# Nanobody variants against a Campylobacter DUF4304 protein

The target was a DUF4304 domain-containing protein from an uncultured Campylobacter species, possibly a single domain of the full protein.

Target sequence: MKAKFDELIAQVKPLFKDNGFTKNGLNFYKNTPKFIYVVNLQKSSGNTAFETRFYVNCGIYGAFIDTATGKETVSKPKEYECHFRDRISSIIDSKAAYYEINENTDTAVPCKNLSSDLKAAFRFFDEIKTER

Starting nanobody sequence: DVQLQASGGGSVQAGGSLRLSCVASQNISTDWAPGWYRQVPGSQRERVALIFLEFIHYAGSVEGRFTISRDNAKNSIYLQMNNLKPEDSAVYYCRAQNGDGYWGQGTQVTVSS

Co-folded model of the target and the binder:
């Protein structure tokens, strides 16, 4: 089961890299002058040997916001440290609550679905950054 | 702890308008990210509109029809919904977040064809 998940991650990693993200564990970071964008892959705590379920969490972090409020800034924020955060499904109008793989899964199928969802999320991030 | 009270839902014919309101129990400063979300039974809650700092973002399905706004003097967040369609029928929730997020109770919007 871990091998299938790792295979899926390896298949989507180039999409992250091509969009300016760097990987640290299950966290992917894109640094811009104003914001750090975070994508986190969160494994379900209830996973079995047969099935891996995981969620995709998105965050937007602005160090200038923490500075303005007297808080210490972070360079690799967790998604829950972000000033805006939500599940990817809420950001992209998707009906899928989670992603699921098992030992019989052809990882190309969930990779295609996840990649489509990630591209939509990256467009959302780009829309936020286009302000002054 | 912030409590959010949403109101203004109801039933309306397609093409109609509704204005949702959400009142916070304490000041929501500009570094909070207020938003409106909606949920149809059996589906996930989806983002409809968001204010983040000076930026406003809408779901594509509502852009041009819905307007989010805030009145910090009244600790209030609004959603003006125009040209409503049956697919806009859902329970609508307000949210405000700055790290941790707080949810309002839902208000039902029903759009008849």
């Amino acid at each position: 089961m871990k091998a299938k998940f790792d295979e899926l991650i390896a298949q989507v990693k180039p999409l992250f890299k091509d969009n300016g993200f760097t990987k640290n564990g299950l966290n992917f970071y894109k640094n811009t002058p104003k914001f750090i964008y975070v994508v986190n892959l969160q494994k379900s705590s209830g996973n079995t040997a047969f099935e891996t379920r995981f969620y995709v969490n998105c965050g937007i972090y602005g160090a200038f916001i923490d500075t303005a409020t007297g808080k210490e800034t972070v360079s690799k924020p967790k998604e829950y440290e972000c000033h805006f955060r939500d599940r990817i499904s809420s950001i992209i109008d998707s009906k899928a609550a989670y992603y699921e793989i098992n030992e019989n899964t052809d990882t190309a199928v969930p990779c295609k679905n996840l990649s489509s969802d990630l591209k939509a999320a990256f467009r959302f991030f780009d829309e936020i950054k286009t302000e002054r | 702890d912030v409590q959010l009270q949403a109101s203004g839902g109801g039933s309306v014919q397609a093409g109609g308008s509704l204005r949702l309101s959400c009142v916070a129990s304490q000041n929501i400063s500009t570094d909070w990210a207020p938003g409106w979300y909606r949920q149809v039974p059996g589906s996930q809650r989806e983002r409809v509109a968001l204010i983040f700092l000076e930026f406003i973002h809408y779901a594509g399905s509502v852009e041009g029809r819905f307007t989010i706004s805030r009145d910090n003097a009244k600790n209030s967040i609004y959603l003006q919904m125009n040209n409503l369609k049956p697919e806009d029928s859902a329970v609508y929730y307000c949210r405000a977040q700055n790290g941790d997020g707080y949810w309002g109770q839902g208000t039902q919007v029903t759009v008849s064809s």

The site on the target combined a hydrophobic patch (Phe35, Ile60, Phe64, Ile65, Phe84, Phe124 and Ile128) with a polar strand segment at Arg85 and Asp86 and a stretch from Ser89 to Ala97. The nanobody approached these with CDR2, CDR3 and its framework, respectively. Numbering is sequential along each chain and follows no antibody convention.

All structures and outcomes described here came from computation, and none was measured in the laboratory. Each variant was built on, and compared with, the best design up to that point, called the working design.

## CDR2 and the hydrophobic patch

For this binder, Phe52→Met/Phe55→Lys/Arg95→Asp was predicted to hinder binding severely. The binder's Phe52 had lain against target Phe35, Ile60, Ile65, His83 and Ile128, its Phe55 against Glu131, and its Arg95, in CDR3, had formed a salt bridge with target Asp86. The variant could not be placed reliably and was dropped. Losing aromatic bulk and setting one acid opposite another were both plausible causes.

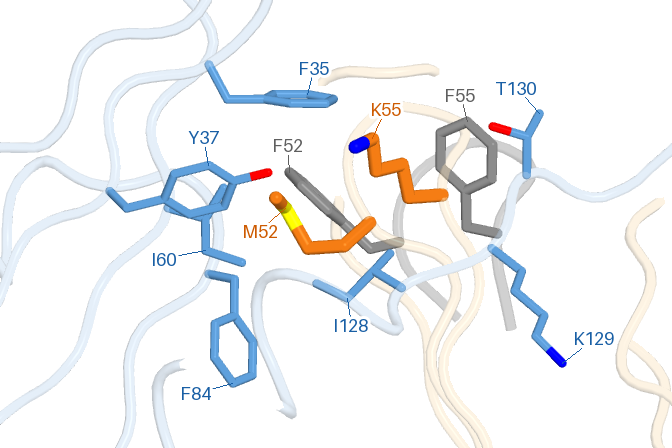
Phe52→Met/Phe55→Lys near target Phe35, Ile60, Phe84 and Ile128, with old side chains in gray, new ones in orange and target residues in blue. Throughout, dashed lines are the polar contacts of just the one model drawn; only those that persist from model to model count as bonds in the text.

Had Glu54→Asp been adopted, the target would have been held about as tightly, according to the prediction. This CDR2 glutamate only grazed target Lys34 and Arg132, and the shorter aspartate made no lasting contact, so little seemed to be at stake. The edit was not kept.

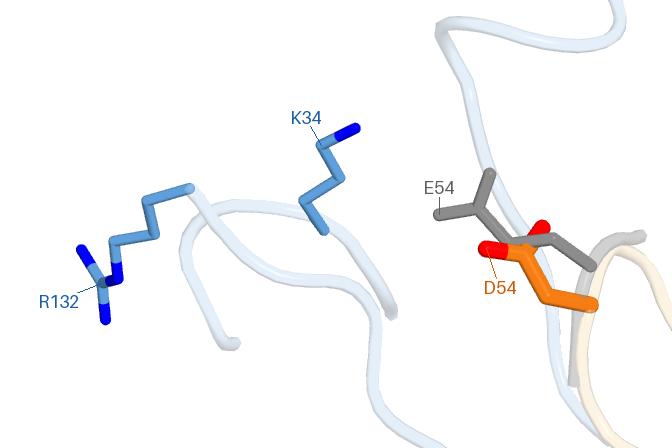
Glu54→Asp with target Lys34 and Arg132.

Phe52→Trp/Leu53→Val/Asp100→Trp probably impaired binding, as modelled, and was rejected. Besides altering Phe52, it shortened the binder's Leu53, which had rested on target Phe35, Phe64 and Ile65, and removed the salt bridge from its Asp100 to target Arg85. No dependable pose emerged. The CDR2 side chains stayed hydrophobic, so their shape may have mattered, although the lost charge was an equally possible cause.

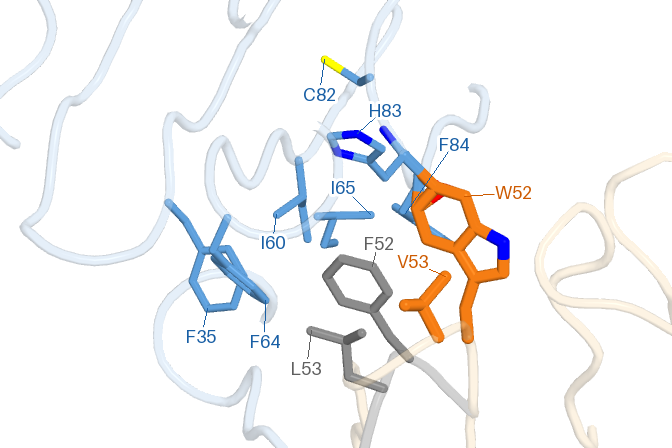
Phe52→Trp/Leu53→Val beside target Phe35, Ile60, Phe64, Ile65 and Phe84.

## CDR1 and its neighbouring loops

Asp31→Phe, when placed in the working design, left predicted binding about where it was. The CDR1 aspartate had only brushed target Ile65 and Thr69, and phenylalanine found no steady partner. Hydrophobic bulk apparently offered little at this peripheral position, and Asp31 stayed.

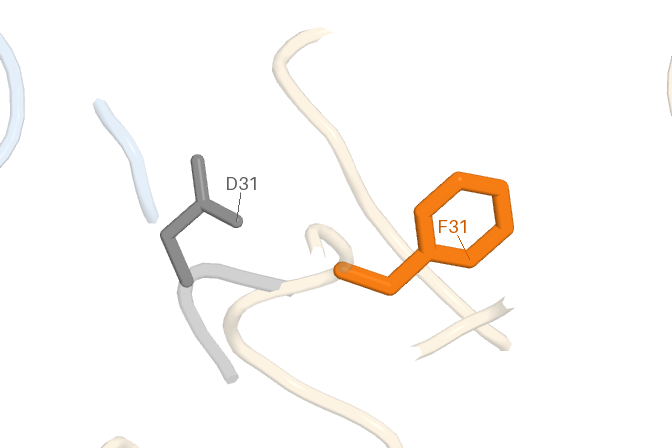
Asp31→Phe, with the old binder laid onto the new pose and no target residue close enough to draw.

The Asp31→Gln/Glu54→Asp variant brought neither gain nor loss in predicted binding. The binder's Gln31 just reached target Ile65, its Asp54 lay against Arg132, and its Ala33 gained contact with Phe84. However, binder Phe52, Leu53 and Phe55 lost touch with target His83, Ile65 and Glu131, respectively. These shifts may have cancelled, and the variant was set aside.

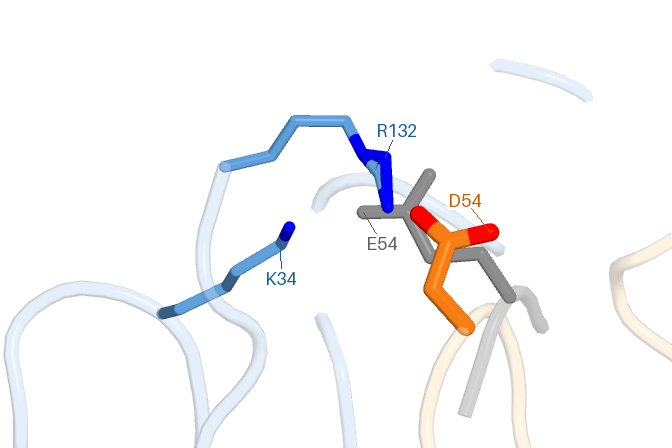
Glu54→Asp near target Lys34 and Arg132.

Leu53→Arg/Gln97→Lys/Asn98→Ser was computed to be roughly neutral for this binder. Arg53 still lay on target Phe64 and Ile65, presumably through its aliphatic stem, but gave up Phe35. In CDR3, Lys97 lost the glutamine's contact with target Phe84 and hydrogen bond to the Arg85 backbone, while Ser98 took over both. That handover may have cushioned the change, even though binder Phe55 left target Glu131 and Gly99 lost its bond to Arg85. The working design was unchanged.

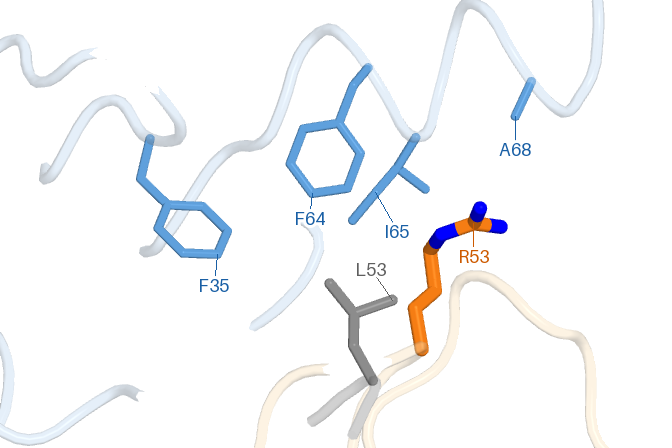
Leu53→Arg with target Phe35, Phe64, Ile65 and Ala68.

With Trp32→Pro/Leu50→Pro, the target was expected to be held more tightly, and both edits entered the working design. The binder's Trp32 had made no steady contact, whereas Pro32 settled against target Ile65 and His83. Pro50, in CDR2, largely withdrew from target Phe84, which binder Ala33 now met. Framework Arg47 gained a salt bridge with target Asp93 and a further hydrogen bond to the Ser90 backbone. Packing was lost between binder Arg47, His57 and Gln97 and target Phe124, Glu127 and Phe84, respectively. The compact, rigid prolines may have reseated the loops, but their contributions could not be separated.

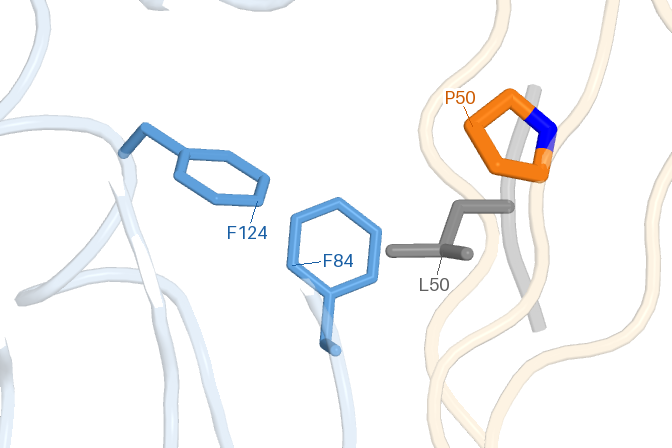
Leu50→Pro near target Phe84 and Phe124.

## The CDR2 tip and the CDR3 edge

Leu53→Phe/Phe55→Leu probably impaired binding substantially, according to the model, and was discarded. In the working design, binder Leu53 contacted target Phe35, Phe64, Ile65 and Thr130, and Phe55 rested on Ile128. Exchanging the two left no trustworthy pose. Since the composition was identical, the result suggested that the patch was sensitive to where the bulk sat.

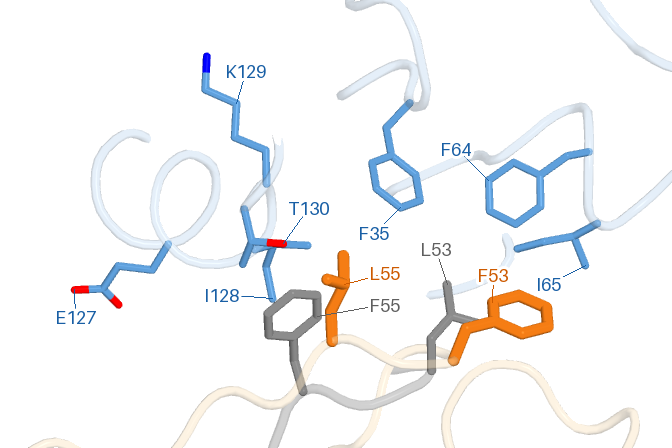
Leu53→Phe/Phe55→Leu among target Phe35, Phe64, Ile65, Ile128 and Thr130.

Introduced alone, Gly101→Asp shifted predicted binding favorably and was carried forward. The CDR3 glycine had no steady contact, and the aspartate only skimmed target Arg85. Attraction to that positive charge or a less flexible loop might have helped, but so slight a contact did not explain the gain.

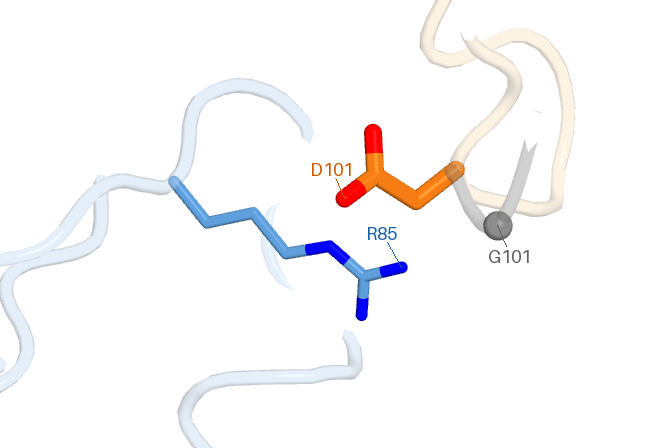
Gly101→Asp near target Arg85, with the old binder laid onto the new pose.

The Phe55→Glu/Ala59→Leu variant was predicted to bind far worse and was dropped. The binder's Phe55 had by then been covering target Phe124, Glu127 and Ile128, whereas Glu55 lay against Lys129 and hydrogen-bonded to its backbone. Leu59 pressed on target Asp93, which alanine had scarcely reached, and binder His57 lost its bond to the Ile91 backbone. A carboxylate was probably a poor substitute for a ring on this partly hydrophobic, partly acidic surface, though Leu59 may have shared the blame.

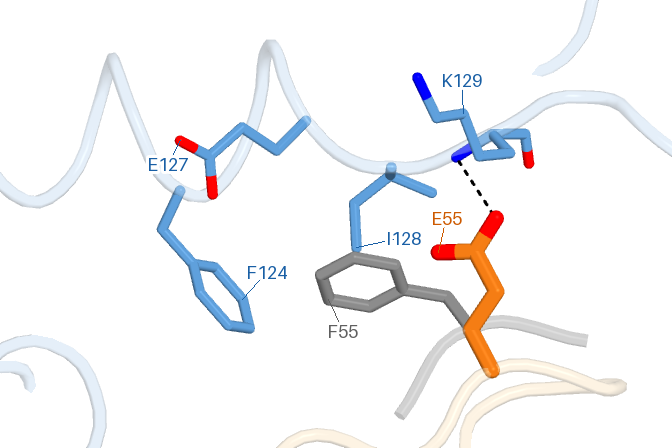
Phe55→Glu with target Phe124, Glu127, Ile128 and Lys129.

For this binder, Pro32→Leu/Phe52→Asn was expected to hinder binding greatly, and it was not retained. Pro32 had met target Ile65 and His83, which Phe52 also contacted along with Phe35, Ile60, Phe84 and Ile128. The variant had no reliable pose. A small polar amide would be expected to fill that nonpolar space poorly, and losing the proline may have compounded the problem.

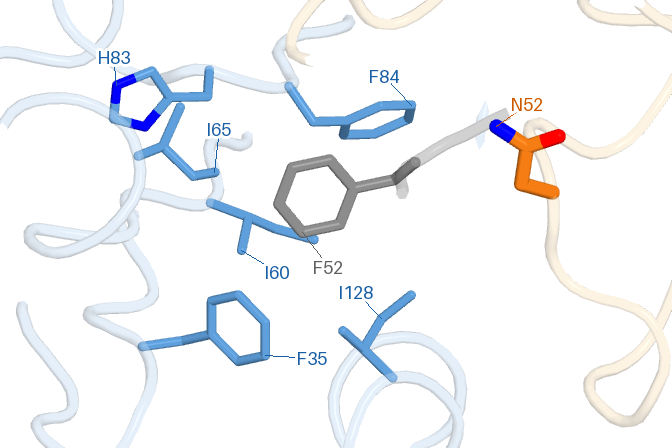
Phe52→Asn laid onto the earlier design's pose, among target Phe35, Ile60, Ile65, His83, Phe84 and Ile128.

Adopting His57→Lys would have left the predicted grip on the target about the same. The CDR2 histidine had contacted target Phe124 and hydrogen-bonded to the Ile91 backbone. Lysine gave up that bond but kept Phe124, reached Ile128 and formed a salt bridge with Glu127. Binder Gly60 also gained a backbone bond to target Asp93, and Gln97 packed against Arg85. The two arrangements appeared comparable, and His57 remained.

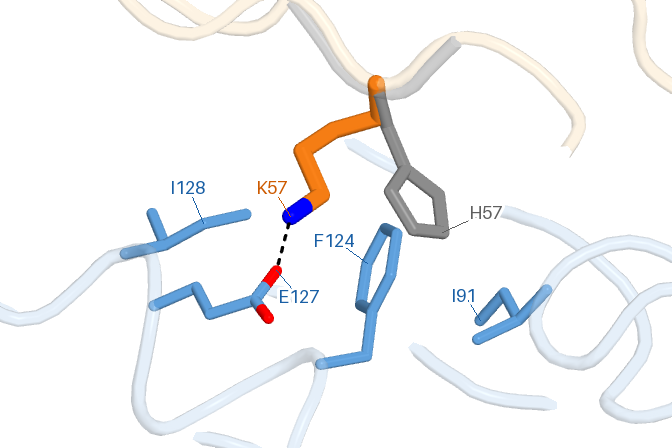
His57→Lys with target Ile91, Phe124, Glu127 and Ile128.

## Positions across the three loops

Pro34→Leu/Glu54→Asp/Asn98→Asp probably improved binding, by computation, and became the working design. Binder position 34, in CDR1, had no steady contact before or after. Position 54 traded a marginal contact with target Arg132 for one with Glu131, and Asp98 came just within reach of target Lys71. Binder Gly99 gained a backbone bond to target Arg85, while Arg47 exchanged a bond to the Ser90 backbone for one to Ile92. The effect was likely indirect. Glu54→Asp had been neutral alone in an earlier background, and no single edit could be credited.

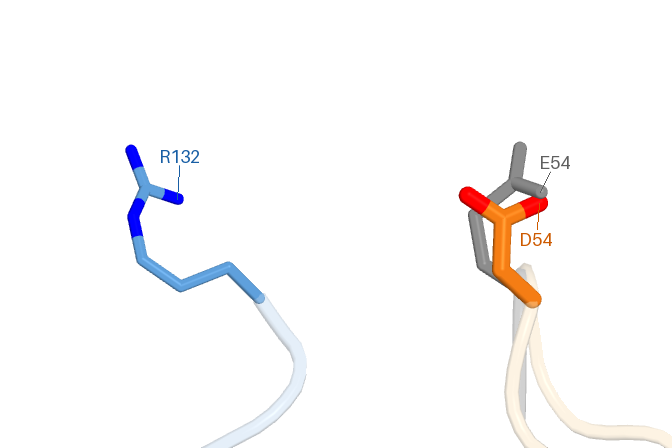
Glu54→Asp near target Arg132.

Placed in the working design, Leu53→Ile/Asp54→Tyr/Arg95→Ser shifted predicted binding sharply for the worse and was rejected. Binder Leu53 had fitted against target Phe35, Phe64 and Ile65, while Asp54 was peripheral. Arg95 had both paired with target Asp86 and hydrogen-bonded to the Arg85 backbone. No convincing pose remained. Serine lacked the reach and charge for that double role, although the branching of Ile53 or the bulk of Tyr54 could also have interfered.

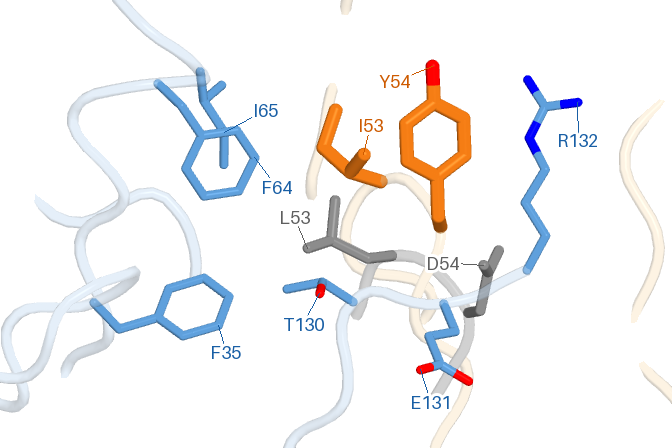
Leu53→Ile/Asp54→Tyr beside target Phe35, Phe64, Ile65, Glu131 and Arg132.

The Pro32→Leu/Phe55→Pro/Asp100→Lys variant was modelled as a much weaker binder and was discarded. Leu32 lost the proline's contacts with target Ile65 and His83, and Pro55 kept Glu127 but left Phe124 and Ile128. Lys100 made no steady contact where aspartate had grazed target Arg85. Binder Arg47, His57 and Gly99 lost bonds to target Ile92, Ile91 and Arg85, respectively. New contacts from binder Asp31, Tyr37 and Arg47 to target Ile65, Asp86 and Ser90 apparently could not offset these losses.

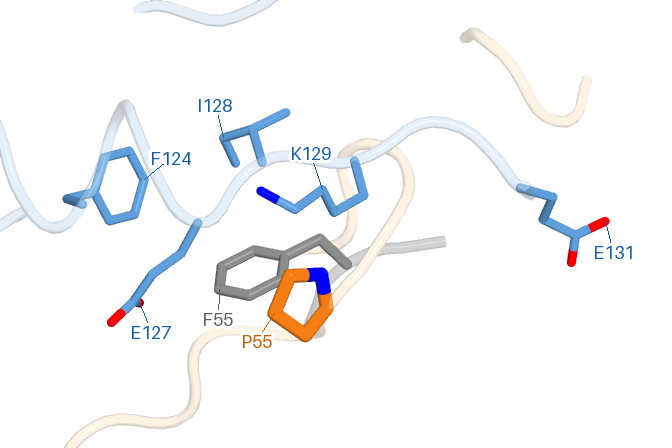
Phe55→Pro with target Phe124, Glu127, Ile128, Lys129 and Glu131.

## The interface as a whole

The best design carried Trp32→Pro/Pro34→Leu/Leu50→Pro/Glu54→Asp/Asn98→Asp/Gly101→Asp. It was predicted to bind far better than the starting nanobody, and its interface was modelled with confidence.

Final nanobody sequence: DVQLQASGGGSVQAGGSLRLSCVASQNISTDPALGWYRQVPGSQRERVAPIFLDFIHYAGSVEGRFTISRDNAKNSIYLQMNNLKPEDSAVYYCRAQDGDDYWGQGTQVTVSS

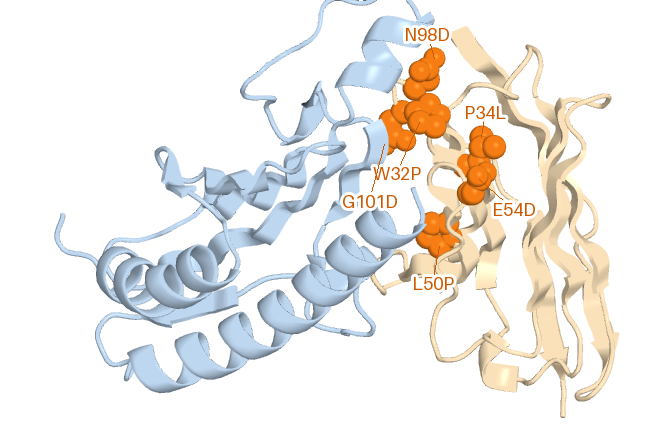
The final complex, with the target in pale blue, the binder in pale orange and side chains that differ from the start as orange spheres.

The predictions favored a binder that covered the target's hydrophobic patch with closely fitting side chains: Phe52 at the center, Phe55 over target Phe124 and Ile128, and the compact Pro32 and Ala33 against Ile65, His83 and Phe84. Leu53 suited target Phe35, Phe64 and Ile65, although arginine was tolerated there in one combination. Position 57 accepted histidine or lysine.

Around the patch, they favored positive charges at binder Arg95 and Arg47, facing target Asp86 and Asp93. Hydrogen bonds from binder Gln97 and Gly99 to target Arg85, and from Gln44 to Ser89, supported these anchors. An acidic CDR3 edge near target Arg85 was also preferred, with Asp101 the only gain traced to a single edit.

The changes to avoid were replacements of binder Phe52, Phe55, Arg95 or, once installed, Pro32. Every variant containing one was predicted to bind worse, though always alongside other edits. The predicted gains came instead from positions that began with little or no target contact, together with Leu50, while the central contact residues were left in place.